# Side-chain swaps in a nanobody designed against a DUF6970 protein

The target was a DUF6970 domain-containing protein from Hymenobacteraceae.

Target sequence (possibly one domain of the protein): MKKEILTLLFAISFLTGCEDLDIAPGVPNCLEDKIKTLKKMSPCDTGNSVREFSFQDETVYVLSPGNCLRDGSAEVIDSDCNTLGKLGGLAGNDEINGVVFHTNATFVRTVWED

Starting nanobody, numbered sequentially like the target: QVKLQESGGGLVQPGGSLRLSCASSVPISSINRVGWYRQAPGKQRELVAGISPSGSTLYADSVKGRFTISRDDAKNTVFLQMNSLTTEDTAVYYCNAFKWEGEFFVHYWGQGTQVTVSS

This is the structural model for those sequences.
């Protein structure tokens, strides 16, 4: 197989339209699939985000849809991408693990946003 | 930031009705969910009903079919129509705004209005 054929195959692969997400380094590998799901399910073109927090001495991530939907909810996941709970919704939930999230979590960084 | 003012509480006989109002200092279209909570003496505060800007509603099982939450965006006011009241409905009723403030959802509480159901 000659170099020209391999170069063409790489060009075709790049033309298949997989978009790279600009995700901060040092996050769980499973987060990319979570972000793709958030973008697919969110009706908002922009304002979707994933933010990293320290909560109960653990790293957690808050997956927030954009606020173009005012009755949306934000999923909270651990570093293995297991769901710990959801914030928001009609129930007005502000607790994760039985404690109020915003008074018990420390913001670390935004790891992704569109 | 959000200030809430309840009104419409009072004394009512069993089987009677009351209509609570919650006036907001900001457009209620900007609030992710307005809810009514209640707290009886010695009990935990509980969610009674909630309404979103799209008009979606949620009710506690104990009030379904008897209570109706509604909104009037032009008046920046949310209402709780309470019908077929029983003594178990006696509580302080609190309006609550649940709003996204950029990084967190925040609860804003009114001062409460007393509802007393007794013969």
């Amino acid at each position: 197989m000659k170099k020209e054929i391999l170069t063409l195959l790489f060009a075709i692969s790049f033309l298949t339209g997989c978009e790279d997400l600009d995700i901060a380094p040092g996050v769980p590998n499973c987060l990319e699939d979570k972000i793709k799901t958030l973008k697919k399910m969110s009706p908002c073109d922009t304002g979707n985000s994933v933010r990293e927090f320290s909560f109960q001495d653990e790293t957690v991530y808050v997956l927030s849809p954009g606020n173009c939907l005012r009755d949306g909810s934000a999923e909270v996941i651990d570093s293995d991408c297991n769901t710990l709970g959801k914030l928001g919704g009609l129930a007005g939930n502000d607790e994760i693990n039985g404690v109020v999230f915003h008074t018990n979590a420390t913001f670390v960084r935004t790891v992704w946003e569109d | 930031q959000v200030k809430l003012q309840e009104s419409g509480g009072g004394l009512v006989q069993p089987g009677g009705s009351l209509r609570l109002s919650c006036a907001s200092s900001v457009p209620i279209s900007s609030i992710n969910r307005v809810g009514w909570y209640r707290q009886a003496p010695g009990k935990q505060r509980e969610l009674v009903a909630g309404i979103s800007p799209s008009g979606s509603t949620l009710y506690a099982d104990s009030v379904k079919g008897r209570f109706t939450i509604s909104r009037d965006d032009a008046k920046n006011t949310v209402f709780l129509q309470m019908n077929s009241l029983t003594t178990e409905d006696t509580a302080v009723y609190y309006c609550n705004a649940f709003k996204w403030e950029g990084e967190f959802f925040v609860h804003y509480w009114g001062q409460g209005t007393q509802v007393t159901v007794s013969s």

Every structure and effect reported here was computed by a predictive model rather than measured.

## Arginine 33 to methionine

The first candidate swapped arginine 33 to methionine in the binder's CDR1 loop. Arg33 lay against target Leu90 and formed a hydrogen bond with its backbone. The variant was predicted to be affinity-lowering, and the starting design remained the parent, the best design so far.

The model could not place the complex reliably, leaving the contacts of Met33 unknown. Methionine is greasy enough to suit a leucine, but its side chain cannot donate a hydrogen bond, which may explain the decline.

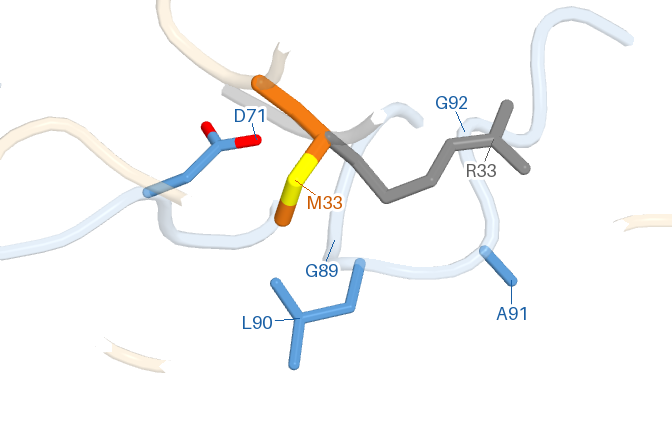
Arginine 33 to methionine near target Gly89, Leu90 and Ala91, with the old side chain in gray, the new one in orange and target residues in blue. In every panel, a dashed line is a polar contact in that particular model; the text counts only contacts that most of the models share.

## Asparagine 32 to leucine

Also in CDR1, asparagine 32 was swapped to leucine. Asn32 hydrogen-bonded to target Asn67 and the backbone of target Arg70, and it rested against Arg70. In the prediction, the swap left complex formation essentially unaffected, and it was not adopted.

No dependable pose was obtained. Leucine is close to asparagine in size but lacks its amide, so the result tentatively suggested that those hydrogen bonds were dispensable.

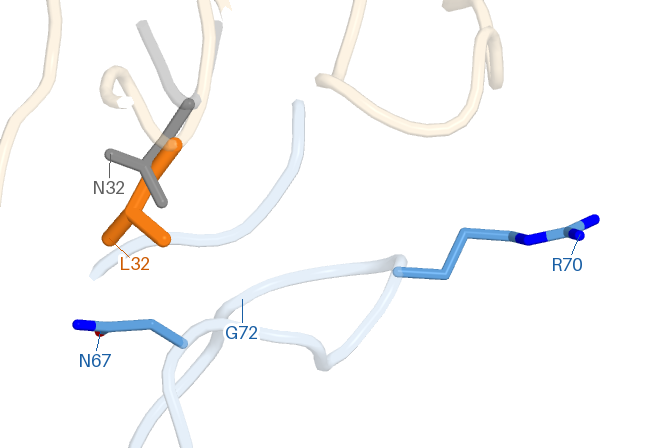
Asparagine 32 to leucine near target Asn67, Arg70 and Gly72.

## Serine 52 to isoleucine and leucine 58 to isoleucine

This candidate combined two CDR2 swaps, serine 52 to isoleucine and leucine 58 to isoleucine. Ser52 touched and hydrogen-bonded to target Asp71, while Leu58 leaned on target Leu90. For this binder, the pair was predicted to hinder binding, and the parent was kept.

The resulting pose was uncertain. Ile52 may have put hydrocarbon beside a carboxylate, or the differently branched Ile58 may have fitted Leu90 less well. The two effects could not be separated.

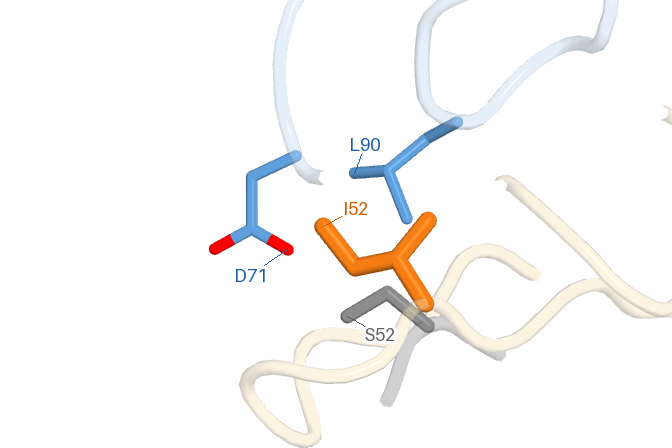
Serine 52 to isoleucine near target Asp71 and Leu90.

## Asparagine 32 to lysine

Binder asparagine 32, the partner of target Asn67 and Arg70, was swapped to lysine. Introduced into the binder, lysine compromised the predicted affinity and was not retained.

Again the binding geometry was unresolved. Because leucine had been tolerated, losing the amide seemed an insufficient explanation. A longer, positively charged side chain close to target Arg70 was a more plausible cause.

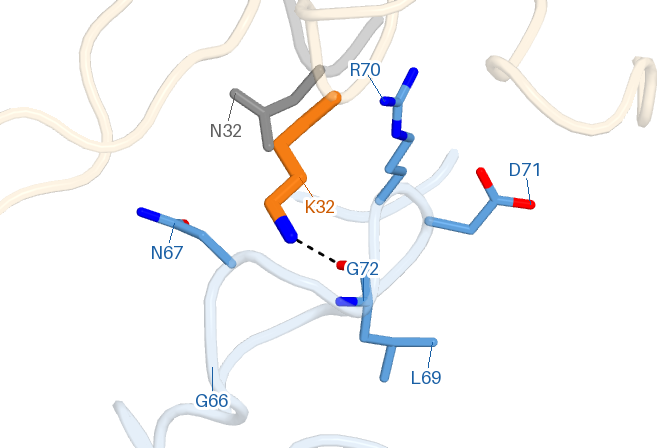
Asparagine 32 to lysine near target Asn67, Arg70 and Asp71.

## Serine 54 to glycine

In CDR2, serine 54 was swapped to glycine, removing a hydroxyl that hydrogen-bonded to target Asp71. The swap made computed binding about the same, and the parent was unchanged.

Gly54 had no persistent contact with the target. The lost bond apparently contributed little, perhaps because binder Ser52 could also engage Asp71.

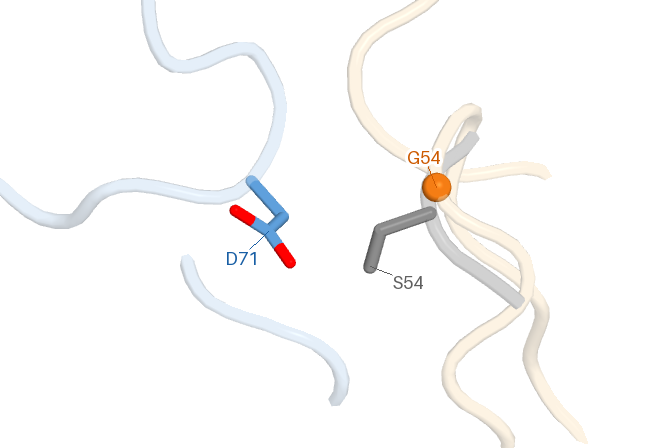
Serine 54 to glycine beside target Asp71.

## Serine 29 to proline

Serine 29, a CDR1 residue that only grazed target Arg70, was swapped to proline. The variant was predicted to be affinity-preserving and was not taken forward.

Pro29 brushed Arg70 just as lightly. Proline restricts the backbone, but at this peripheral position the restriction seemed to matter little.

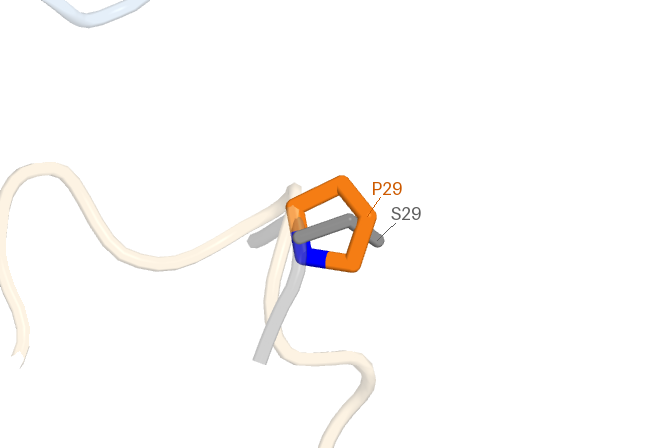
Serine 29 to proline, with no target residue near enough to be drawn.

## Glutamate 103 to tyrosine

In CDR3, glutamate 103 was swapped to tyrosine. Glu103 had made only slight contact with target Arg51 and Phe53. The swap was predicted to favor complex formation strongly, and this candidate became the parent.

Tyr103 settled against target Arg51, Phe53 and Phe107. An aromatic ring can pack with phenylalanines and lie along the flat, charged end of an arginine. It probably covered this patch much better than glutamate had, even though glutamate's charge complemented Arg51.

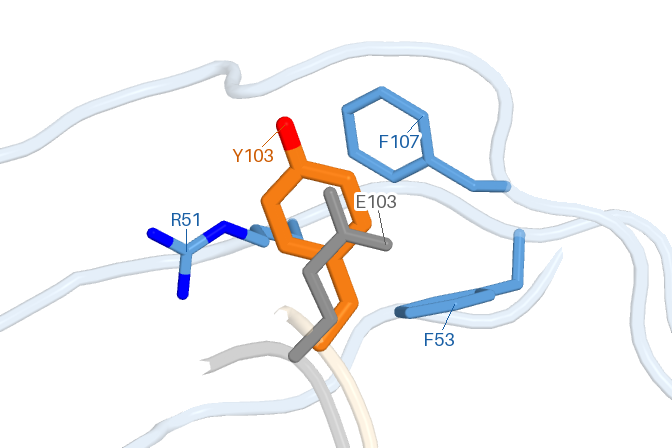
Glutamate 103 to tyrosine near target Arg51, Phe53 and Phe107.

## Proline 53 to valine and tyrosine 103 to arginine

Proline 53 to valine in CDR2 was combined with tyrosine 103 to arginine in CDR3. Binder Pro53 skimmed target Leu69, Arg70 and Asp71, and Tyr103 covered target Arg51, Phe53 and Phe107. For this binder, the combination was predicted to hinder binding severely, so the Tyr103 parent stood.

Val53 packed against target Arg70, and binder Asn32 lost its hydrogen bond to target Asn67. Arg103 still reached Phe107 but gave up the packing on Phe53 and Arg51, bringing its positive charge near the latter. Repulsion and lost aromatic contact were likely contributors, although the valine may have shared responsibility.

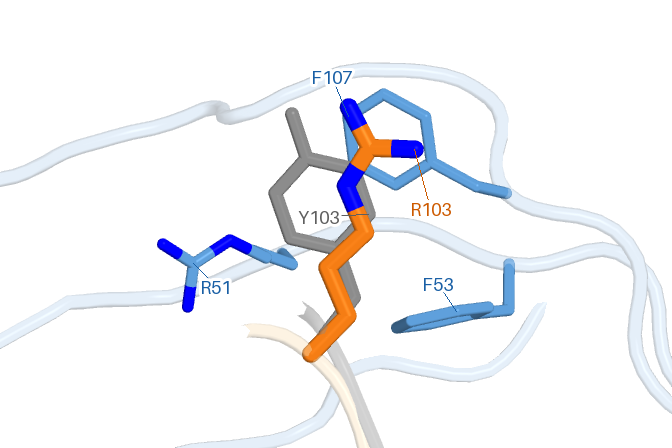
Tyrosine 103 to arginine near target Arg51, Phe53 and Phe107.

## Serine 56 to arginine

Serine 56, which sat against target Leu90 from CDR2, was swapped to arginine. Introduced into the binder, arginine improved the predicted affinity, and it joined Tyr103 in the new parent.

Arg56 kept the Leu90 contact and formed a salt bridge with target Asp71. Elsewhere, binder Val106 came to rest on target His102. Arginine probably suited the site because its aliphatic stem could lie along the leucine while its tip reached the carboxylate.

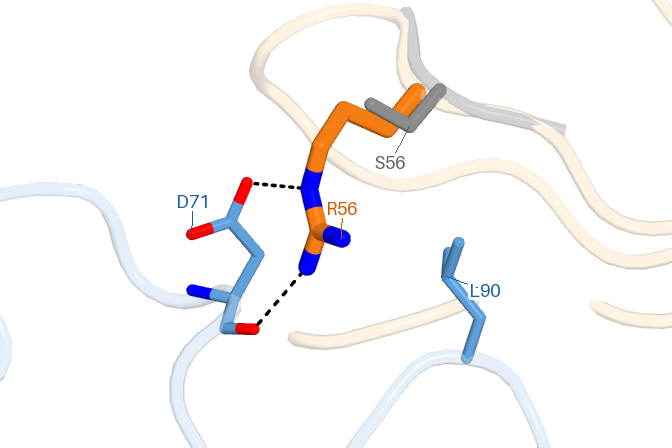
Serine 56 to arginine near target Asp71 and Leu90.

## Serine 52 to lysine and phenylalanine 98 to tryptophan

This candidate paired serine 52 to lysine in CDR2 with phenylalanine 98 to tryptophan in CDR3. Ser52 hydrogen-bonded to target Asp71, and Phe98 lay over target Gly88, Gly92 and Asn93. The swaps made predicted binding much weaker, and both were dropped.

No trustworthy pose emerged. Both side chains had grown, so crowding against Asp71 or the target's glycine-rich loop was conceivable. Position 52 had now been enlarged in two poorer candidates, though never on its own.

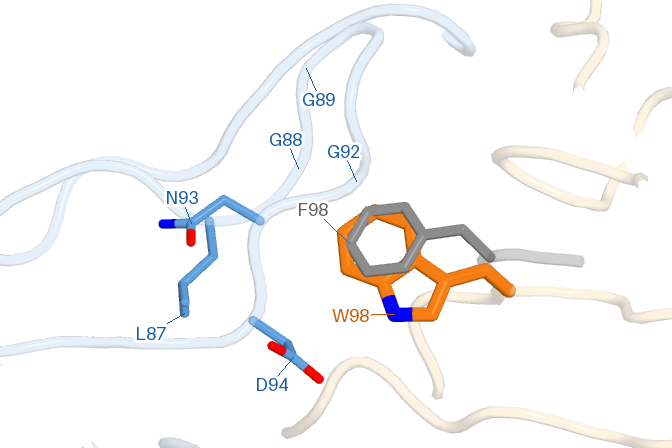
Phenylalanine 98 to tryptophan near target Gly88, Gly92, Asn93 and Asp94.

## Serine 30 to leucine and arginine 56 to tyrosine

Serine 30 to leucine in CDR1 accompanied arginine 56 to tyrosine in CDR2. Ser30 was in marginal contact with target Arg70, while Arg56 spanned target Leu90 and Asp71. The variant was predicted to be affinity-lowering, and the Arg56 parent was retained.

Leu30 remained marginal, and Tyr56 preserved the Leu90 packing without the salt bridge. The binder's Ser54 gained a backbone hydrogen bond to target Asp71, and its Phe98 reached target Asp94. However, binder Asn32 and Val106 stopped packing on target Arg70 and His102, respectively. The missing salt bridge was the simplest explanation, consistent with arginine's earlier advantage over serine, but an effect of Leu30 was not excluded.

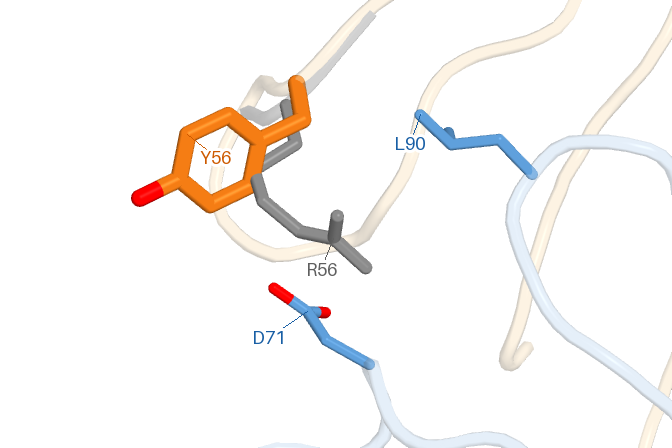
Arginine 56 to tyrosine near target Asp71 and Leu90.

## Arginine 33 to asparagine and phenylalanine 105 to methionine

Arginine 33 to asparagine in CDR1 was tested with phenylalanine 105 to methionine in CDR3. Arg33 both packed against and hydrogen-bonded to target Leu90, and Phe105 rested on target Leu87 and Gly88. Together the swaps were predicted to disfavor complex formation strongly, and neither was kept.

Asn33 retained the bond to the Leu90 backbone but not the packing. Met105 left Leu87 and only brushed Gly88 and nearby target residues. Binder Trp100 gained contact with target Ala74, while Phe98 lost target Asn93. Reduced packing at either swapped position could have been responsible. Taken with the Met33 result, this hinted that position 33 benefited from both length and a hydrogen-bond donor.

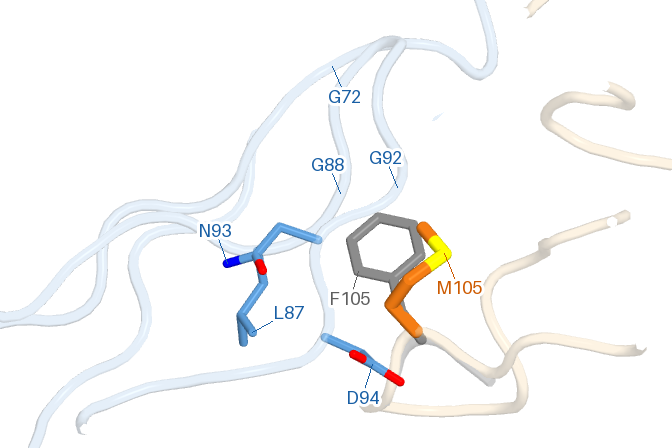
Phenylalanine 105 to methionine near target Leu87, Gly88 and Gly92.

## Lysine 99 to leucine and phenylalanine 105 to tryptophan

Two CDR3 swaps were combined, lysine 99 to leucine and phenylalanine 105 to tryptophan. Lys99 had no lasting target contact, whereas Phe105 lay on target Leu87 and Gly88. For this binder, the pair was predicted to help binding, and both swaps entered the parent.

Leu99 also stayed off the target, and Trp105 held the same partners as phenylalanine. Binder Trp100 now packed on target Ser64 and Asn67, while Val106 slipped away from target His102. The broader ring may have covered its site better, or Leu99 may have adjusted the loop, so neither could be credited alone.

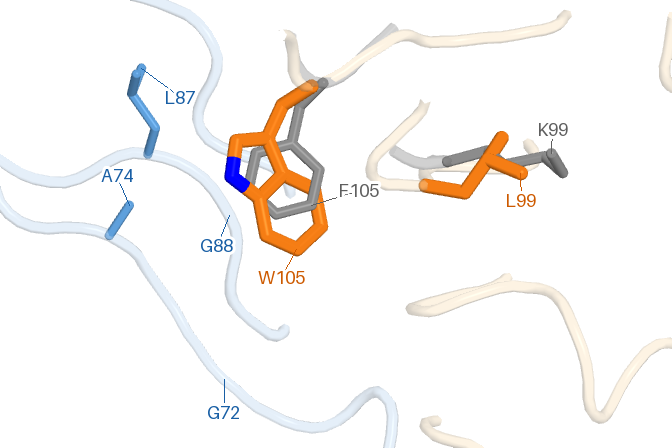
Phenylalanine 105 to tryptophan and lysine 99 to leucine, with target Gly72, Ala74, Leu87 and Gly88.

## Asparagine 32 to histidine and phenylalanine 104 to isoleucine

Asparagine 32 to histidine in CDR1 was paired with phenylalanine 104 to isoleucine in CDR3. Asn32 engaged target Asn67 and Arg70, and Phe104 nestled against target Phe53, Phe101 and His102. Introduced into the binder, the swaps badly compromised the predicted affinity, and the parent was unchanged.

His32 kept the Asn67 hydrogen bond and Arg70 packing but lost the bond to the Arg70 backbone. Ile104 reached only His102. Binder Ser52 picked up a hydrogen bond to target Asp71, but Phe98 lost target Asn93, and Trp100 lost target Ser64 and Asn67. Withdrawal from the target's phenylalanines was a plausible cause, although His32 might also have disturbed the fit.

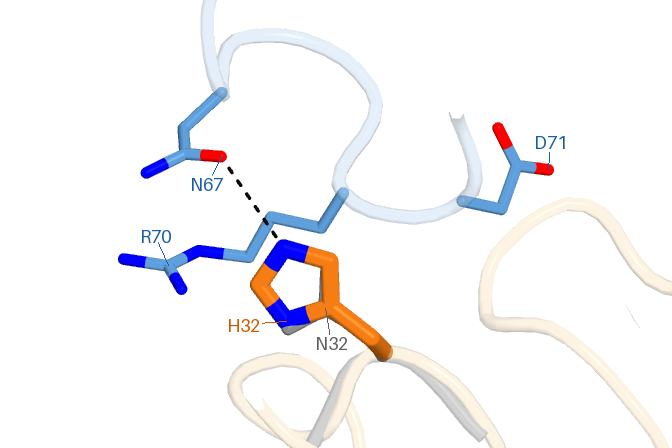
Asparagine 32 to histidine near target Asn67, Arg70 and Asp71.

## Valine 34 to methionine and valine 106 to isoleucine

This candidate carried valine 34 to methionine in CDR1 and valine 106 to isoleucine in CDR3. Neither valine touched the target consistently in the parent. The swaps made predicted binding stronger, and the candidate became the parent.

Ile106 packed against target His102, Met34 made no stable target contact, and binder Phe98 lost target Asn93. Isoleucine's extra carbon may have secured a contact that valine had made only in some designs. An indirect contribution from Met34 remained possible.

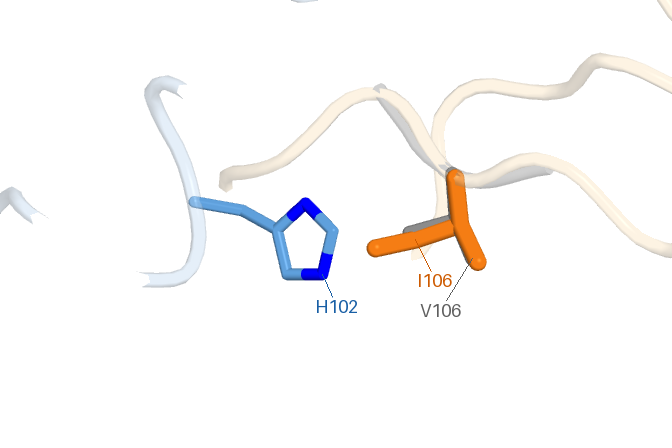
Valine 106 to isoleucine beside target His102.

## Phenylalanine 104 to aspartate

Binder phenylalanine 104, which contacted target Phe53, Phe101 and His102, was swapped to aspartate. The variant was predicted to be affinity-lowering, and Phe104 was retained.

Asp104 touched and hydrogen-bonded to His102 but reached neither target phenylalanine. The neighboring binder Tyr103 also lost target Phe53. The polar bond apparently could not replace the aromatic packing, which isoleucine had likewise failed to supply.

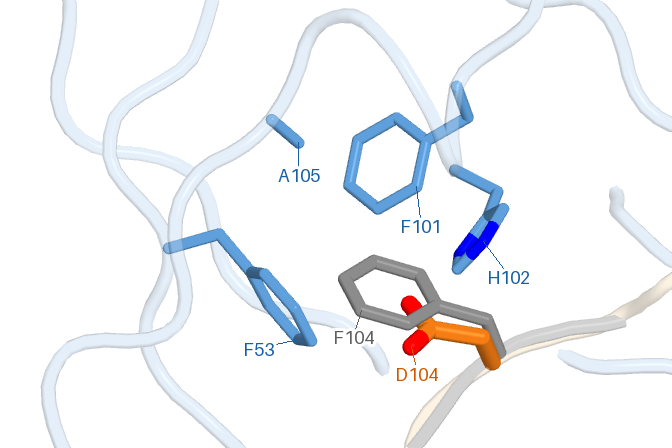
Phenylalanine 104 to aspartate near target Phe53, Phe101 and His102.

## The resulting design

The best design carried Met34, Arg56, Leu99, Tyr103, Trp105 and Ile106. Its predicted binding was far better than that of the starting nanobody, and its interface was modelled with confidence.

Final sequence: QVKLQESGGGLVQPGGSLRLSCASSVPISSINRMGWYRQAPGKQRELVAGISPSGRTLYADSVKGRFTISRDDAKNTVFLQMNSLTTEDTAVYYCNAFLWEGYFWIHYWGQGTQVTVSS

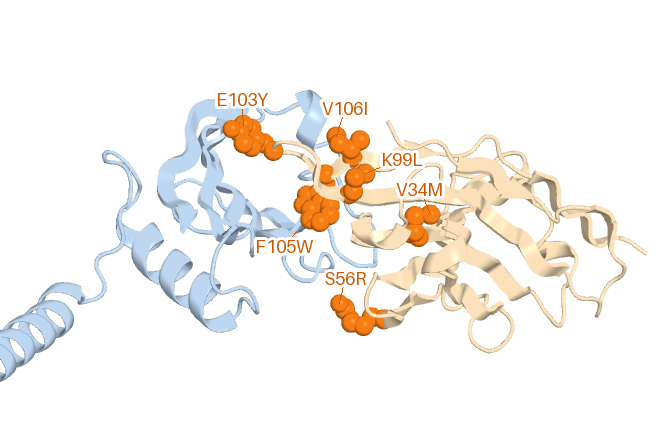
The whole final complex, with the target in pale blue, the binder in pale orange and side chains that differ from the start as orange spheres.

## What the predictions favored for this target

The predictions most clearly favored aromatic CDR3 residues on the target's aromatic patch. Binder Tyr103 covered target Arg51, Phe53 and Phe107, and binder Phe104 covered target Phe53, Phe101 and His102, with Ile106 beside the histidine. Single swaps supported a ring over an acidic side chain at both 103 and 104.

The target segment from Leu87 to Asp94 was met mainly by broad or long side chains: binder Trp105 on Leu87 and Gly88, Phe98 on Gly88 and Gly92, and His107 on Gly92 and Asp94. Around target Leu90, beside binder Leu58, the predictions favored arginines that combined packing with a polar bond. Arg33 bonded to the Leu90 backbone and Arg56 to target Asp71. Binder Asn32 and Trp100 met target Asn67, while positions 29 and 54 tolerated the swaps tried.

The predictions argued against lysine at binder position 32, near target Arg70, and against methionine at 33. With less certainty, since these swaps came in pairs, they also disfavored a positive charge at 103, bulk at 52, tryptophan at 98, and giving up the ring at 105.